Scientist: The target is a YchJ-like middle NTF2-like domain-containing protein from Myxococcota, and the binder is a 66-residue minibinder.
Target sequence: MRRPDDACPCGSNATYAMCCAPFHAGAEPPDAERLMRARYAAFALGEPRFLYRTLHRDHEDRARPERDFVASLEKHVKRARYRGLRILDRDGPDADGIARVLFAVDVAVAGRDASFVELSSFAVDDGGWRYVGGRSMPKRAAGDLDALRIATFSVASR
Starting binder, our first template: MIRIEDLDFDNFEEAKEVFREAFENDDDELVERMKTHSPDTRLLLYAFLMEEEGRRLYEEYLERRR

This is the structural model for those sequences.
Amino acid sequence: MRRPDDACPCGSNATYAMCCAPFHAGAEPPDAERLMRARYAAFALGEPRFLYRTLHRDHEDRARPERDFVASLEKHVKRARYRGLRILDRDGPDADGIARVLFAVDVAVAGRDASFVELSSFAVDDGGWRYVGGRSMPKRAAGDLDALRIATFSVASR
Amino acid sequence: MIRIEDLDFDNFEEAKEVFREAFENDDDELVERMKTHSPDTRLLLYAFLMEEEGRRLYEEYLERRR
């Protein structure tokens, strides 16, 4: 989905032009959910420079040269087919400025279902919201998505 | 056996061997790297876990560690 008038892949019911495109073009998302949706759309559409520039300064991938990160993501987006995003829960920002978003992604690679749930953390860095990191699990392991909340997600390690 | 950093979407059967061995040997460090090394490795892992064998091995791995 690469046309501005197409529905945004993030599932917001807006067009790409009216939803994530401004952020891919350089505007700062106003909150963590909008950043998360824009990062999802970047995986779906192939905007790896956006993915690199929205990493929090402490994210380990910031240590990689941008061109190497971009090259690896360009290979990824050619092979992964992103089919949907569903926001399950969110909280924050907390006293340390951390906001979290719990979401499910429908995605296939080489014809195989690789869908997952992730709890992502975000914080303001360098004038904008940035991705700090995440914890994920396969969608099959997450149980009933309608019941899943941030407070209960951490039990996956049990 | 192929190394985790050499996995991609073209070598899924080899990836499954790496994942199977990690779970069967209770290799906690490798299991964590399988989830965090790269988006490609993570999606290969999740594709395996959606299969009957992968789901069974992972569930057994988790039970041994609870």
């Amino acid at each position: 989905m690469r046309r501005p008038d197409d529905a945004c892949p993030c599932g917001s019911n807006a067009t790409y032009a009216m939803c994530c495109a401004p952020f891919h073009a350089g505007a700062e998302p106003p909150d963590a959910e909008r950043l998360m949706r824009a990062r999802y759309a970047a995986f779906a559409l192939g905007e790896p420079r956006f993915l690199y520039r929205t990493l929090h300064r402490d994210h380990e991938d910031r240590a990689r040269p941008e061109r190497d990160f971009v090259a690896s993501l360009e290979k990824h987006v050619k092979r992964a087919r992103y089919r949907g995003l569903r926001i399950l829960d969110r909280d924050g920002p907390d006293a340390d400025g951390i906001a979290r978003v719990l979401f499910a992604v429908d995605v296939a690679v080489a014809g195989r279902d690789a869908s997952f749930v992730e709890l992502s953390s975000f914080a303001v860095d360098d004038g904008g919201w940035r991705y700090v990191g995440g914890r994920s699990m396969p969608k099959r392991a997450a149980g009933d998505l309608d019941a899943l909340r941030i407070a209960t997600f951490s039990v996956a390690s049990r | 056996m192929i190394r985790i950093e050499d996995l991609d979407f073209d070598n899924f059967e080899e990836a499954k061997e790496v994942f199977r061995e990690a779970f069967e040997n209770d290799d906690d460090e490798l299991v964590e790297r399988m989830k965090t090394h790269s988006p490609d490795t993570r999606l290969l892992l999740y594709a395996f876990l959606m299969e009957e064998e992968g789901r069974r091995l992972y569930e057994e791995y988790l039970e041994r560690r609870r």
Structures and outcomes here are all computed: each effect is read from a structure prediction model's interface score, and no experiment has confirmed any of them. Start with p.Phe12Gln. Phe12 is in the binder's first helix, with its ring against the target's Arg112. If we swap in this variant, does the binder hold onto the target any differently?

Colleague: Yes, it is predicted to lose hold, so the template stays as it was. The model doesn't place Gln12 firmly enough for its contacts to be read. A likely reason is that polar Gln can't replace the broad aromatic surface Phe offers Arg112.

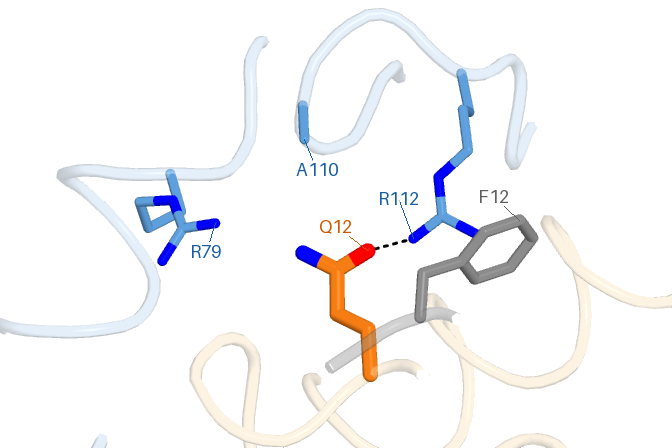
The p.Phe12Gln change, with the old side chain gray, the new one orange, and target residues Arg79, Ala110 and Arg112 blue. In every panel, a dashed line is a polar contact in that particular model; the text follows the consensus of the predictions, so the two can differ.

Scientist: Same position, p.Tyr this time: p.Phe12Tyr, again replacing the ring that lies on the target's Arg112. Is predicted binding worse or better?

Colleague: Better, and Tyr12 joins the template. It still lies against Arg112. Tyr keeps the aromatic ring and adds a polar hydroxyl, which probably suits a charged neighbor.

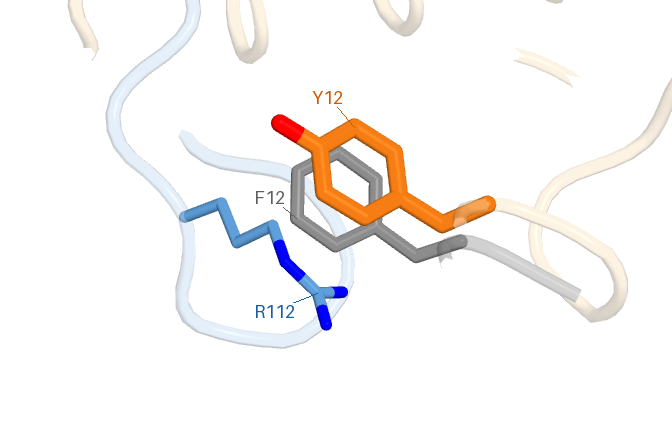
The p.Phe12Tyr change beside target residue Arg112.

Scientist: Next is p.Pro39Val, in the third helix. Pro39 rests on the target's His76. How would you categorise it: affinity-enhancing, affinity-reducing or affinity-neutral?

Colleague: Affinity-enhancing by prediction, and by a large margin, so Val39 is carried forward. Val39 lies against the target's Phe43. Nearby, the binder's Tyr46 side chain gains a hydrogen bond to the backbone of Met137, while Leu43 gives up His76 and Val107. The gain may come partly from Val39 and Phe43 both being hydrophobic.

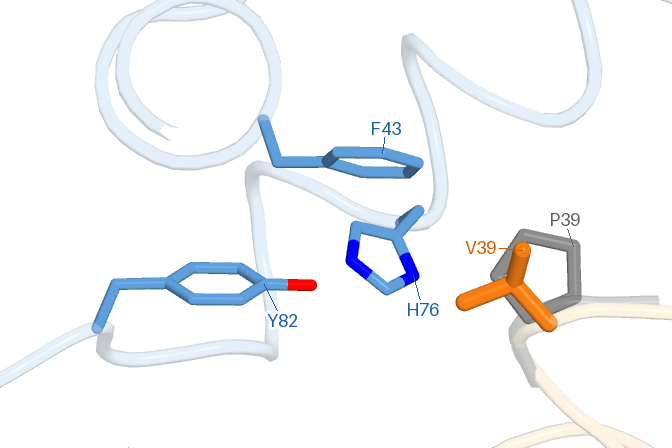
The p.Pro39Val change beside target residues Phe43, His76 and Tyr82.

Scientist: One residue along is p.Asp40Ser. Asp40 hydrogen-bonds to the target's His76 and also lies against it. What consequence does the change have for binding?

Colleague: Binding is predicted to become much weaker, so Asp40 stays. Ser40 keeps the hydrogen bond but loses the broader contact, perhaps because it is smaller. That doesn't fully explain so large a drop, especially as the binder's Leu43 regains His76 and Val107.

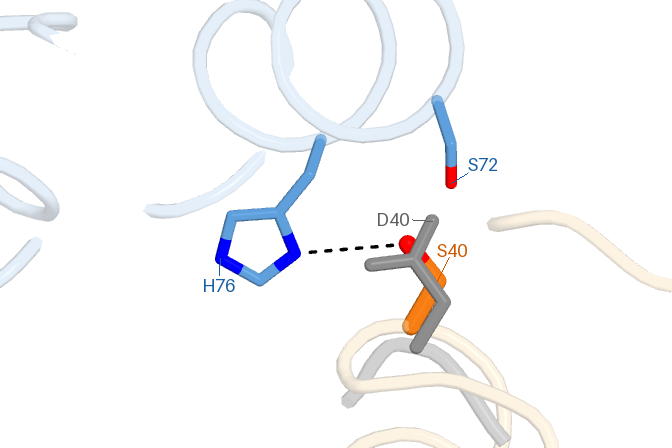
The p.Asp40Ser change beside target residues Ser72 and His76.

Scientist: Now three changes together: p.Phe9Ala, p.Met50Glu and p.Arg55Gln. Phe9, in a loop, touches the target's His76, Arg79 and Val109. Met50, in helix 3, touches Asp113 and Arg140, and its backbone hydrogen-bonds to Arg140. Arg55, in helix 4, lies against Arg140 despite their matching charges. Does this variant hold on any differently?

Colleague: Yes, the model expects it to lose hold, and the template is unchanged. Ala9 keeps only Arg79, and Gln55 makes slight contact with Arg140. Glu50 forms a salt bridge with Arg140 but sits near Asp113, also negative. That repulsion is a plausible cost, though this variant can't show which change matters.

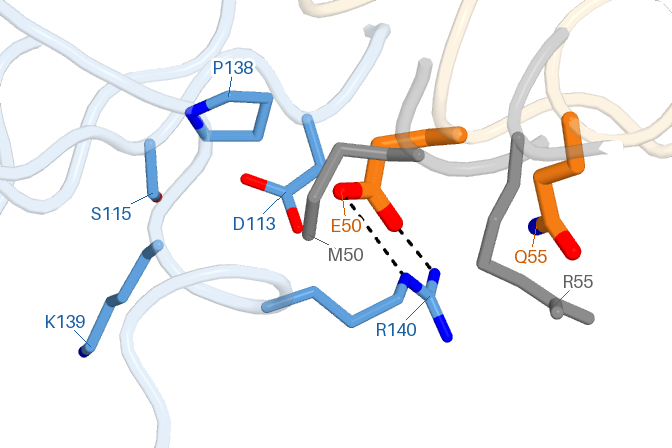
The p.Met50Glu and p.Arg55Gln changes beside target residues Asp113, Ser115, Pro138, Lys139 and Arg140.

Scientist: Then take p.Met50Glu alone, replacing the Met that touches the target's Asp113 and Arg140. Is predicted binding worse or better?

Colleague: Worse, and by a lot, so Met50 stays. Glu50 again pairs with Arg140, and the binder's Arg42 gains a salt bridge with the target's Glu118. Neither rescues the variant. The inference is the same: a negative side chain is poorly placed beside Asp113, and here no other change shares the blame.

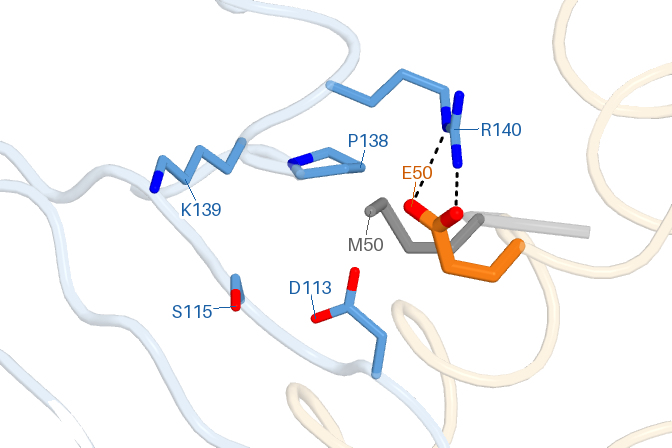
The p.Met50Glu change beside target residues Asp113, Ser115, Pro138, Lys139 and Arg140.

Scientist: Another triple: p.Phe9Ala, p.Asp40Ser and p.Arg55Tyr. Phe9 touches the target's His76, Arg79 and Val109, Asp40 bonds to and covers His76, and Arg55 lies against like-charged Arg140. Affinity-enhancing, affinity-reducing or affinity-neutral?

Colleague: Affinity-enhancing, as modelled, so Ala9, Ser40 and Tyr55 all enter the template. Ala9 keeps Arg79, Ser40 rests on His76, and Tyr55 covers Arg140 and Ala141. The binder's Leu43 gains His76 and Val107 but leaves Ala114, and Tyr46 loses its bond to the Met137 backbone. Removing the like charge at 55 may help, but the three effects can't be separated. Ser40 was costly alone, so its effect seems to depend on its surroundings.

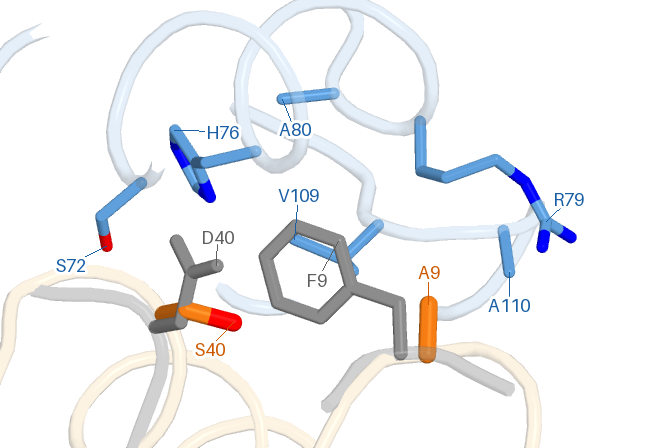
The p.Phe9Ala and p.Asp40Ser changes beside target residues Ser72, His76, Arg79, Ala80, Val109 and Ala110.

Scientist: On that template, combine p.Val39Pro, p.Met50Glu and p.Tyr55Gln. Val39 touches the target's Phe43 and His76, Met50 touches Asp113 and Arg140 with a backbone hydrogen bond to the latter, and Tyr55 covers Arg140 and Ala141. What consequence for binding?

Colleague: Binding is predicted to become much weaker, and none of the three is kept. Pro39 holds the same two neighbors, and Gln55 hydrogen-bonds to Arg140. Glu50 pairs with Arg140 but is again close to Asp113. That fits the penalty Glu50 shows alone, though the other two may contribute.

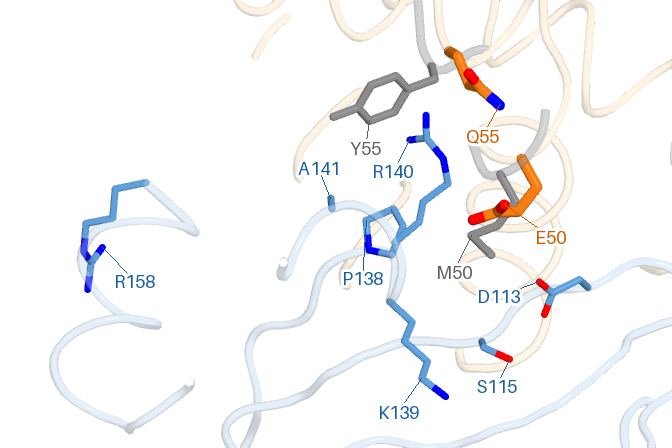
The p.Met50Glu and p.Tyr55Gln changes beside target residues Asp113, Ser115, Pro138, Lys139, Arg140, Ala141 and Arg158.

Scientist: A subtle one: p.Leu49Ile, in helix 3, where Leu49 rests on the target's Pro138. Does the binder hold on any differently?

Colleague: Yes, it is predicted to hold on better, and Ile49 is carried forward. It still rests on Pro138, and the binder's Met50 now also touches Lys139. Both side chains are hydrophobic and equal in size, so the contacts give no firm reason for the gain.

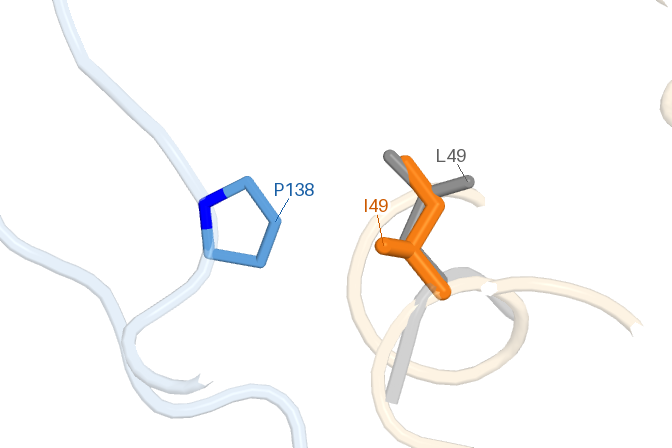
The p.Leu49Ile change beside target residue Pro138.

Scientist: Back to position 40 with p.Ser40Trp. Ser40 makes only slight contact with the target's His76. Is predicted binding worse or better with Trp?

Colleague: Worse, so Ser40 stays. Trp40 reaches His76, Arg79 and Val109, yet the added contact doesn't pay. The binder's Leu43 gains Ala114 and loses Val107, so the bulky ring may be disturbing its neighbors.

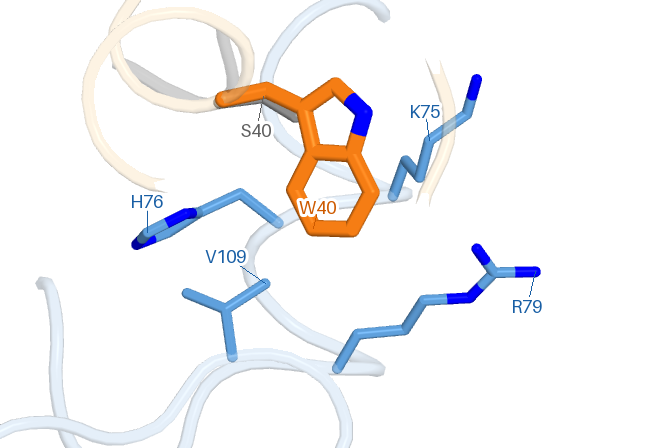
The p.Ser40Trp change beside target residues Lys75, His76, Arg79 and Val109.

Scientist: Three more together: p.Asp10Leu, p.Tyr61Ala and p.Arg65Tyr. Asp10, in the loop before helix 1, forms a salt bridge with the target's Arg79. Tyr61 and Arg65, in helix 4, have no lasting contact with the target. Which category?

Colleague: Affinity-reducing by prediction, and strongly so. The template is unchanged. None of the three new side chains is placed reliably enough to describe. Leu10 can't form a salt bridge, which probably hurts, but the variant doesn't isolate that loss.

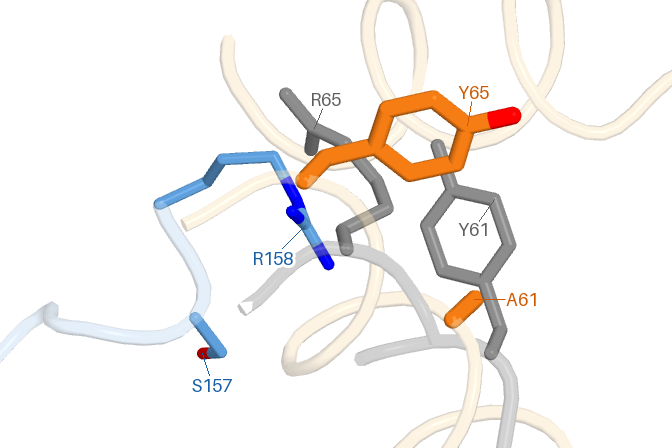
The p.Arg65Tyr and p.Tyr61Ala changes, with the variant laid onto the earlier design's pose, beside target residues Ser157 and Arg158.

Scientist: Now p.Tyr55Glu. Tyr55 covers the target's Arg140 and Ala141. What consequence does a negative side chain have there?

Colleague: Binding is expected to become weaker, so Tyr55 stays. Glu55 does form a salt bridge with Arg140, but the binder's Glu52 loses its own with the same residue. Met50 swaps Lys139 for Pro138. The new charge pair seems to replace an old one rather than add to it, and the aromatic surface is gone.

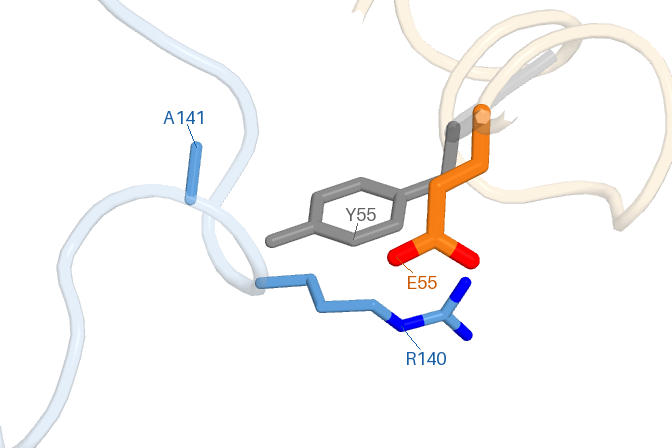
The p.Tyr55Glu change beside target residues Arg140 and Ala141.

Scientist: Consider p.Tyr46Phe, in helix 3. Tyr46 touches the target's Ala114, Phe116, Ser136, Met137 and Pro138, and its side chain hydrogen-bonds to both the side chain and the backbone of Ser136. Does losing the hydroxyl change the hold?

Colleague: Yes, the binder is predicted to lose hold, and Tyr46 remains. Phe46 touches only Phe116 and Ser136, without the hydrogen bonds, and the whole binder settles somewhat differently. Tyr12 gains Ala110 and Glu13 pairs with Arg112, but Lys16 comes near that same positive Arg112. Asp8 loses its salt bridge with Lys75, and Val39 leaves Phe43. The missing hydroxyl is the likeliest root, since Phe can't make those bonds.

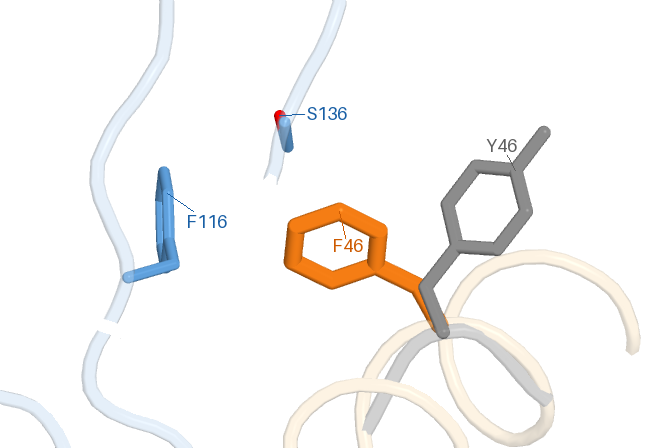
The p.Tyr46Phe change, with the old binder laid onto the new pose, beside target residues Phe116 and Ser136.

Scientist: Then p.Arg65Trp, in helix 4, where Arg65 has no lasting contact with the target. Worse or better?

Colleague: Worse, by prediction, and Arg65 stays. Trp65 finds no lasting contact either, so the interface doesn't explain the drop.

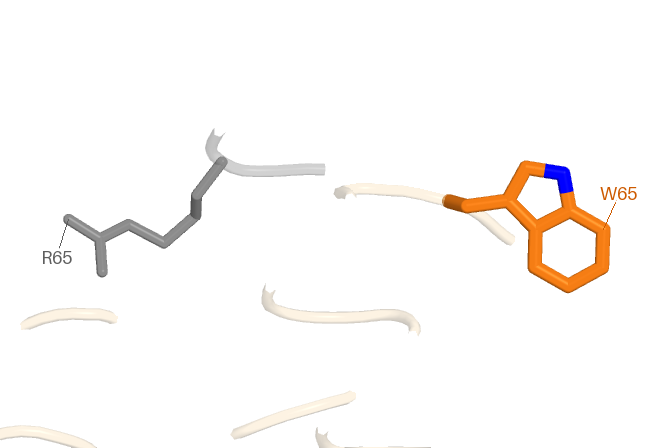
The p.Arg65Trp change, with the old binder laid onto the new pose and no target residue close enough to be drawn.

Scientist: In the loop, p.Ala9Leu. Ala9 rests on the target's Arg79. How do you categorise it?

Colleague: Affinity-reducing, according to the model, so Ala9 is kept. Leu9 makes only slight contact with Arg79, and the neighboring Asp8 loses its salt bridge with the target's Lys75. The larger side chain may be crowding this stretch of loop.

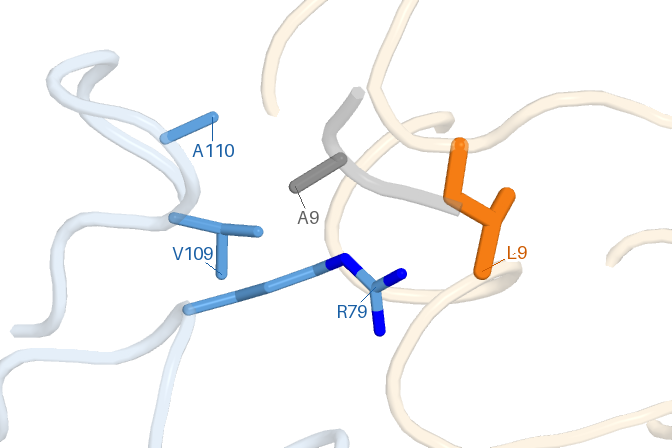
The p.Ala9Leu change beside target residues Arg79, Val109 and Ala110.

Scientist: What about p.Glu13Asn in helix 1? Glu13 has no lasting contact with the target. What consequence for binding?

Colleague: Binding is predicted to become weaker, and Glu13 stays. Asn13 makes no lasting contact either, so the contacts leave this result unexplained.

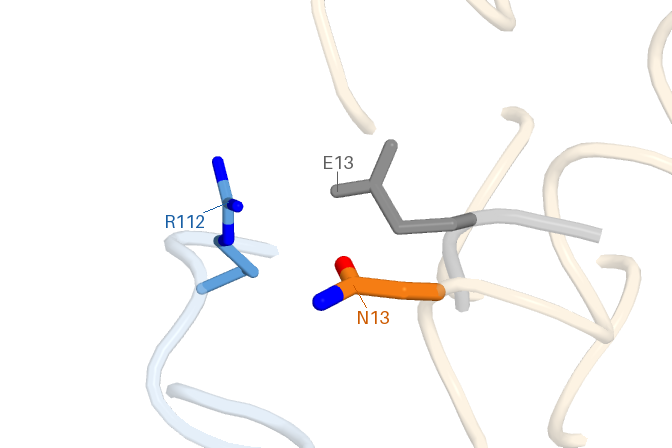
The p.Glu13Asn change beside target residue Arg112.

Scientist: Asp10 again, now by itself: p.Asp10Gln, replacing the partner of the target's Arg79. Does the binder hold on any differently?

Colleague: Yes, it is predicted to lose hold, so Asp10 stays. Gln10 has no lasting contact with the target, and Met50 lets go of Lys139. Gln is polar but uncharged, so it can't replace the salt bridge, which is probably what matters.

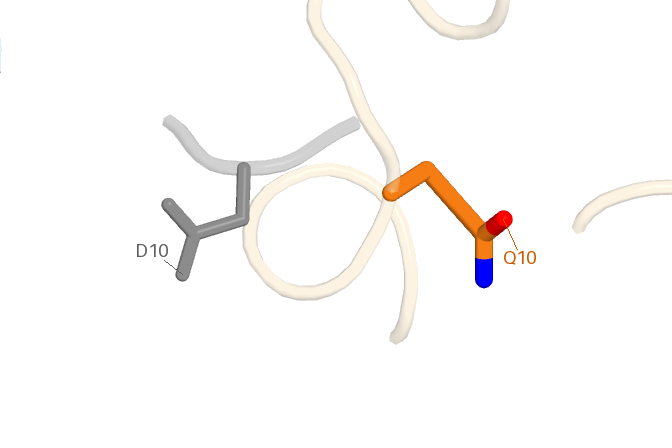
The p.Asp10Gln change, with the old binder laid onto the new pose and no target residue close enough to be drawn.

Scientist: A triple: p.Ala47Glu, p.Tyr55Phe and p.Leu62Lys. Ala47, in helix 3, lightly touches the target's Arg112, Asp113 and Ala114. Tyr55 covers Arg140 and Ala141, and Leu62, in helix 4, grazes Arg158. Is predicted binding worse or better?

Colleague: Much worse, and none of the three is kept. Glu47 forms salt bridges with Arg79 and Arg112 and touches Val109. Phe55 moves onto Met137, Pro138 and Ala141, and Lys62 has no lasting contact. The binder sits differently on the target, so the new salt bridges may come at the expense of the original fit. No single change can be blamed.

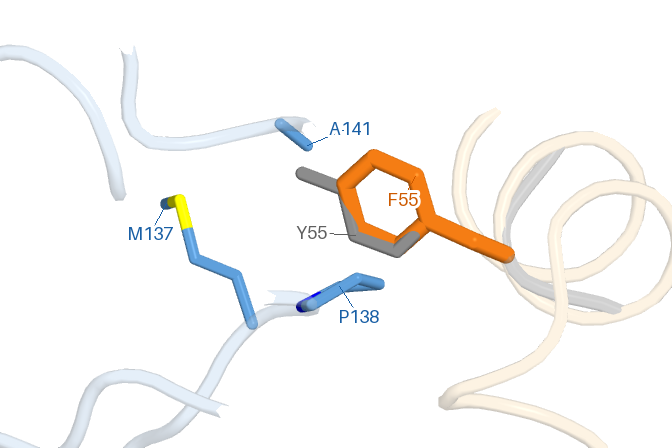
The p.Tyr55Phe change, with the old binder laid onto the new pose, beside target residues Met137, Pro138 and Ala141.

Scientist: And p.Lys35Leu, in helix 2, where Lys35 only grazes the target's Arg158. Which category?

Colleague: Affinity-neutral: predicted binding is about the same, and the template keeps Lys35. Leu35 has no lasting contact, and the binder's Leu43 loses Val107. Lys35 contributed little contact, so there was probably little to lose.

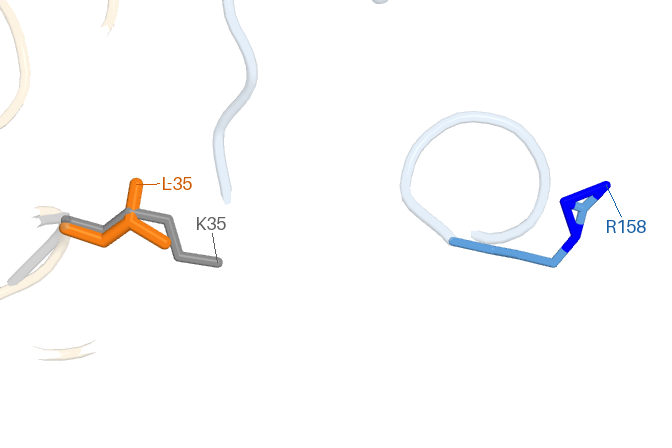
The p.Lys35Leu change beside target residue Arg158.

Scientist: So which design comes out on top?

Colleague: The template as it now stands, with p.Phe9Ala, p.Phe12Tyr, p.Pro39Val, p.Asp40Ser, p.Leu49Ile and p.Arg55Tyr. It is predicted to bind far better than the starting design, and the model is confident of its interface.
Final binder: MIRIEDLDADNYEEAKEVFREAFENDDDELVERMKTHSVSTRLLLYAFIMEEEGYRLYEEYLERRR

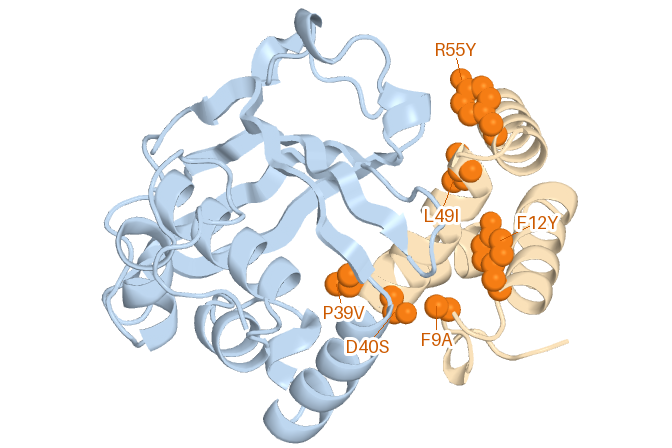
The whole final complex, with the target pale blue, the binder pale orange, and the side chains that differ from the start shown as orange spheres.

Scientist: What does this target want from a binder, then?

Colleague: The predictions favor a hydrophobic center with charges placed carefully around it. In helix 3, Leu43 covers the target's His76, Val107, Val109 and Phe116, Ile49 rests on Pro138, and Val39 meets Phe43 and His76. Tyr46 needs both its ring and its hydroxyl, because Phe loses the bonds to Ser136.

The target's positive residues call for two kinds of partner. Asp10 should stay negative for Arg79, and Asp8 and Glu52 pair with Lys75 and Arg140. Aromatic side chains do well at 12, over Arg112, and at 55, over Arg140, where Glu is predicted to be worse than Tyr. The benefit of replacing the original Arg55 is less certain, since that change came with two others.

Position 50 should stay Met: Glu is strongly disfavored there, probably because of the target's Asp113, even though it reaches Arg140. At 9, small Ala is favored over Leu. At 40, Trp is disfavored, while Ser against Asp depends on the rest of the design.

What to avoid is judging a change by its new contacts alone. Trp40, Glu50 and Glu55 all gain some and are still predicted to bind worse. Nor are positions away from the interface free to vary: changes at 13 and 65 are predicted to cost affinity for reasons the contacts don't show.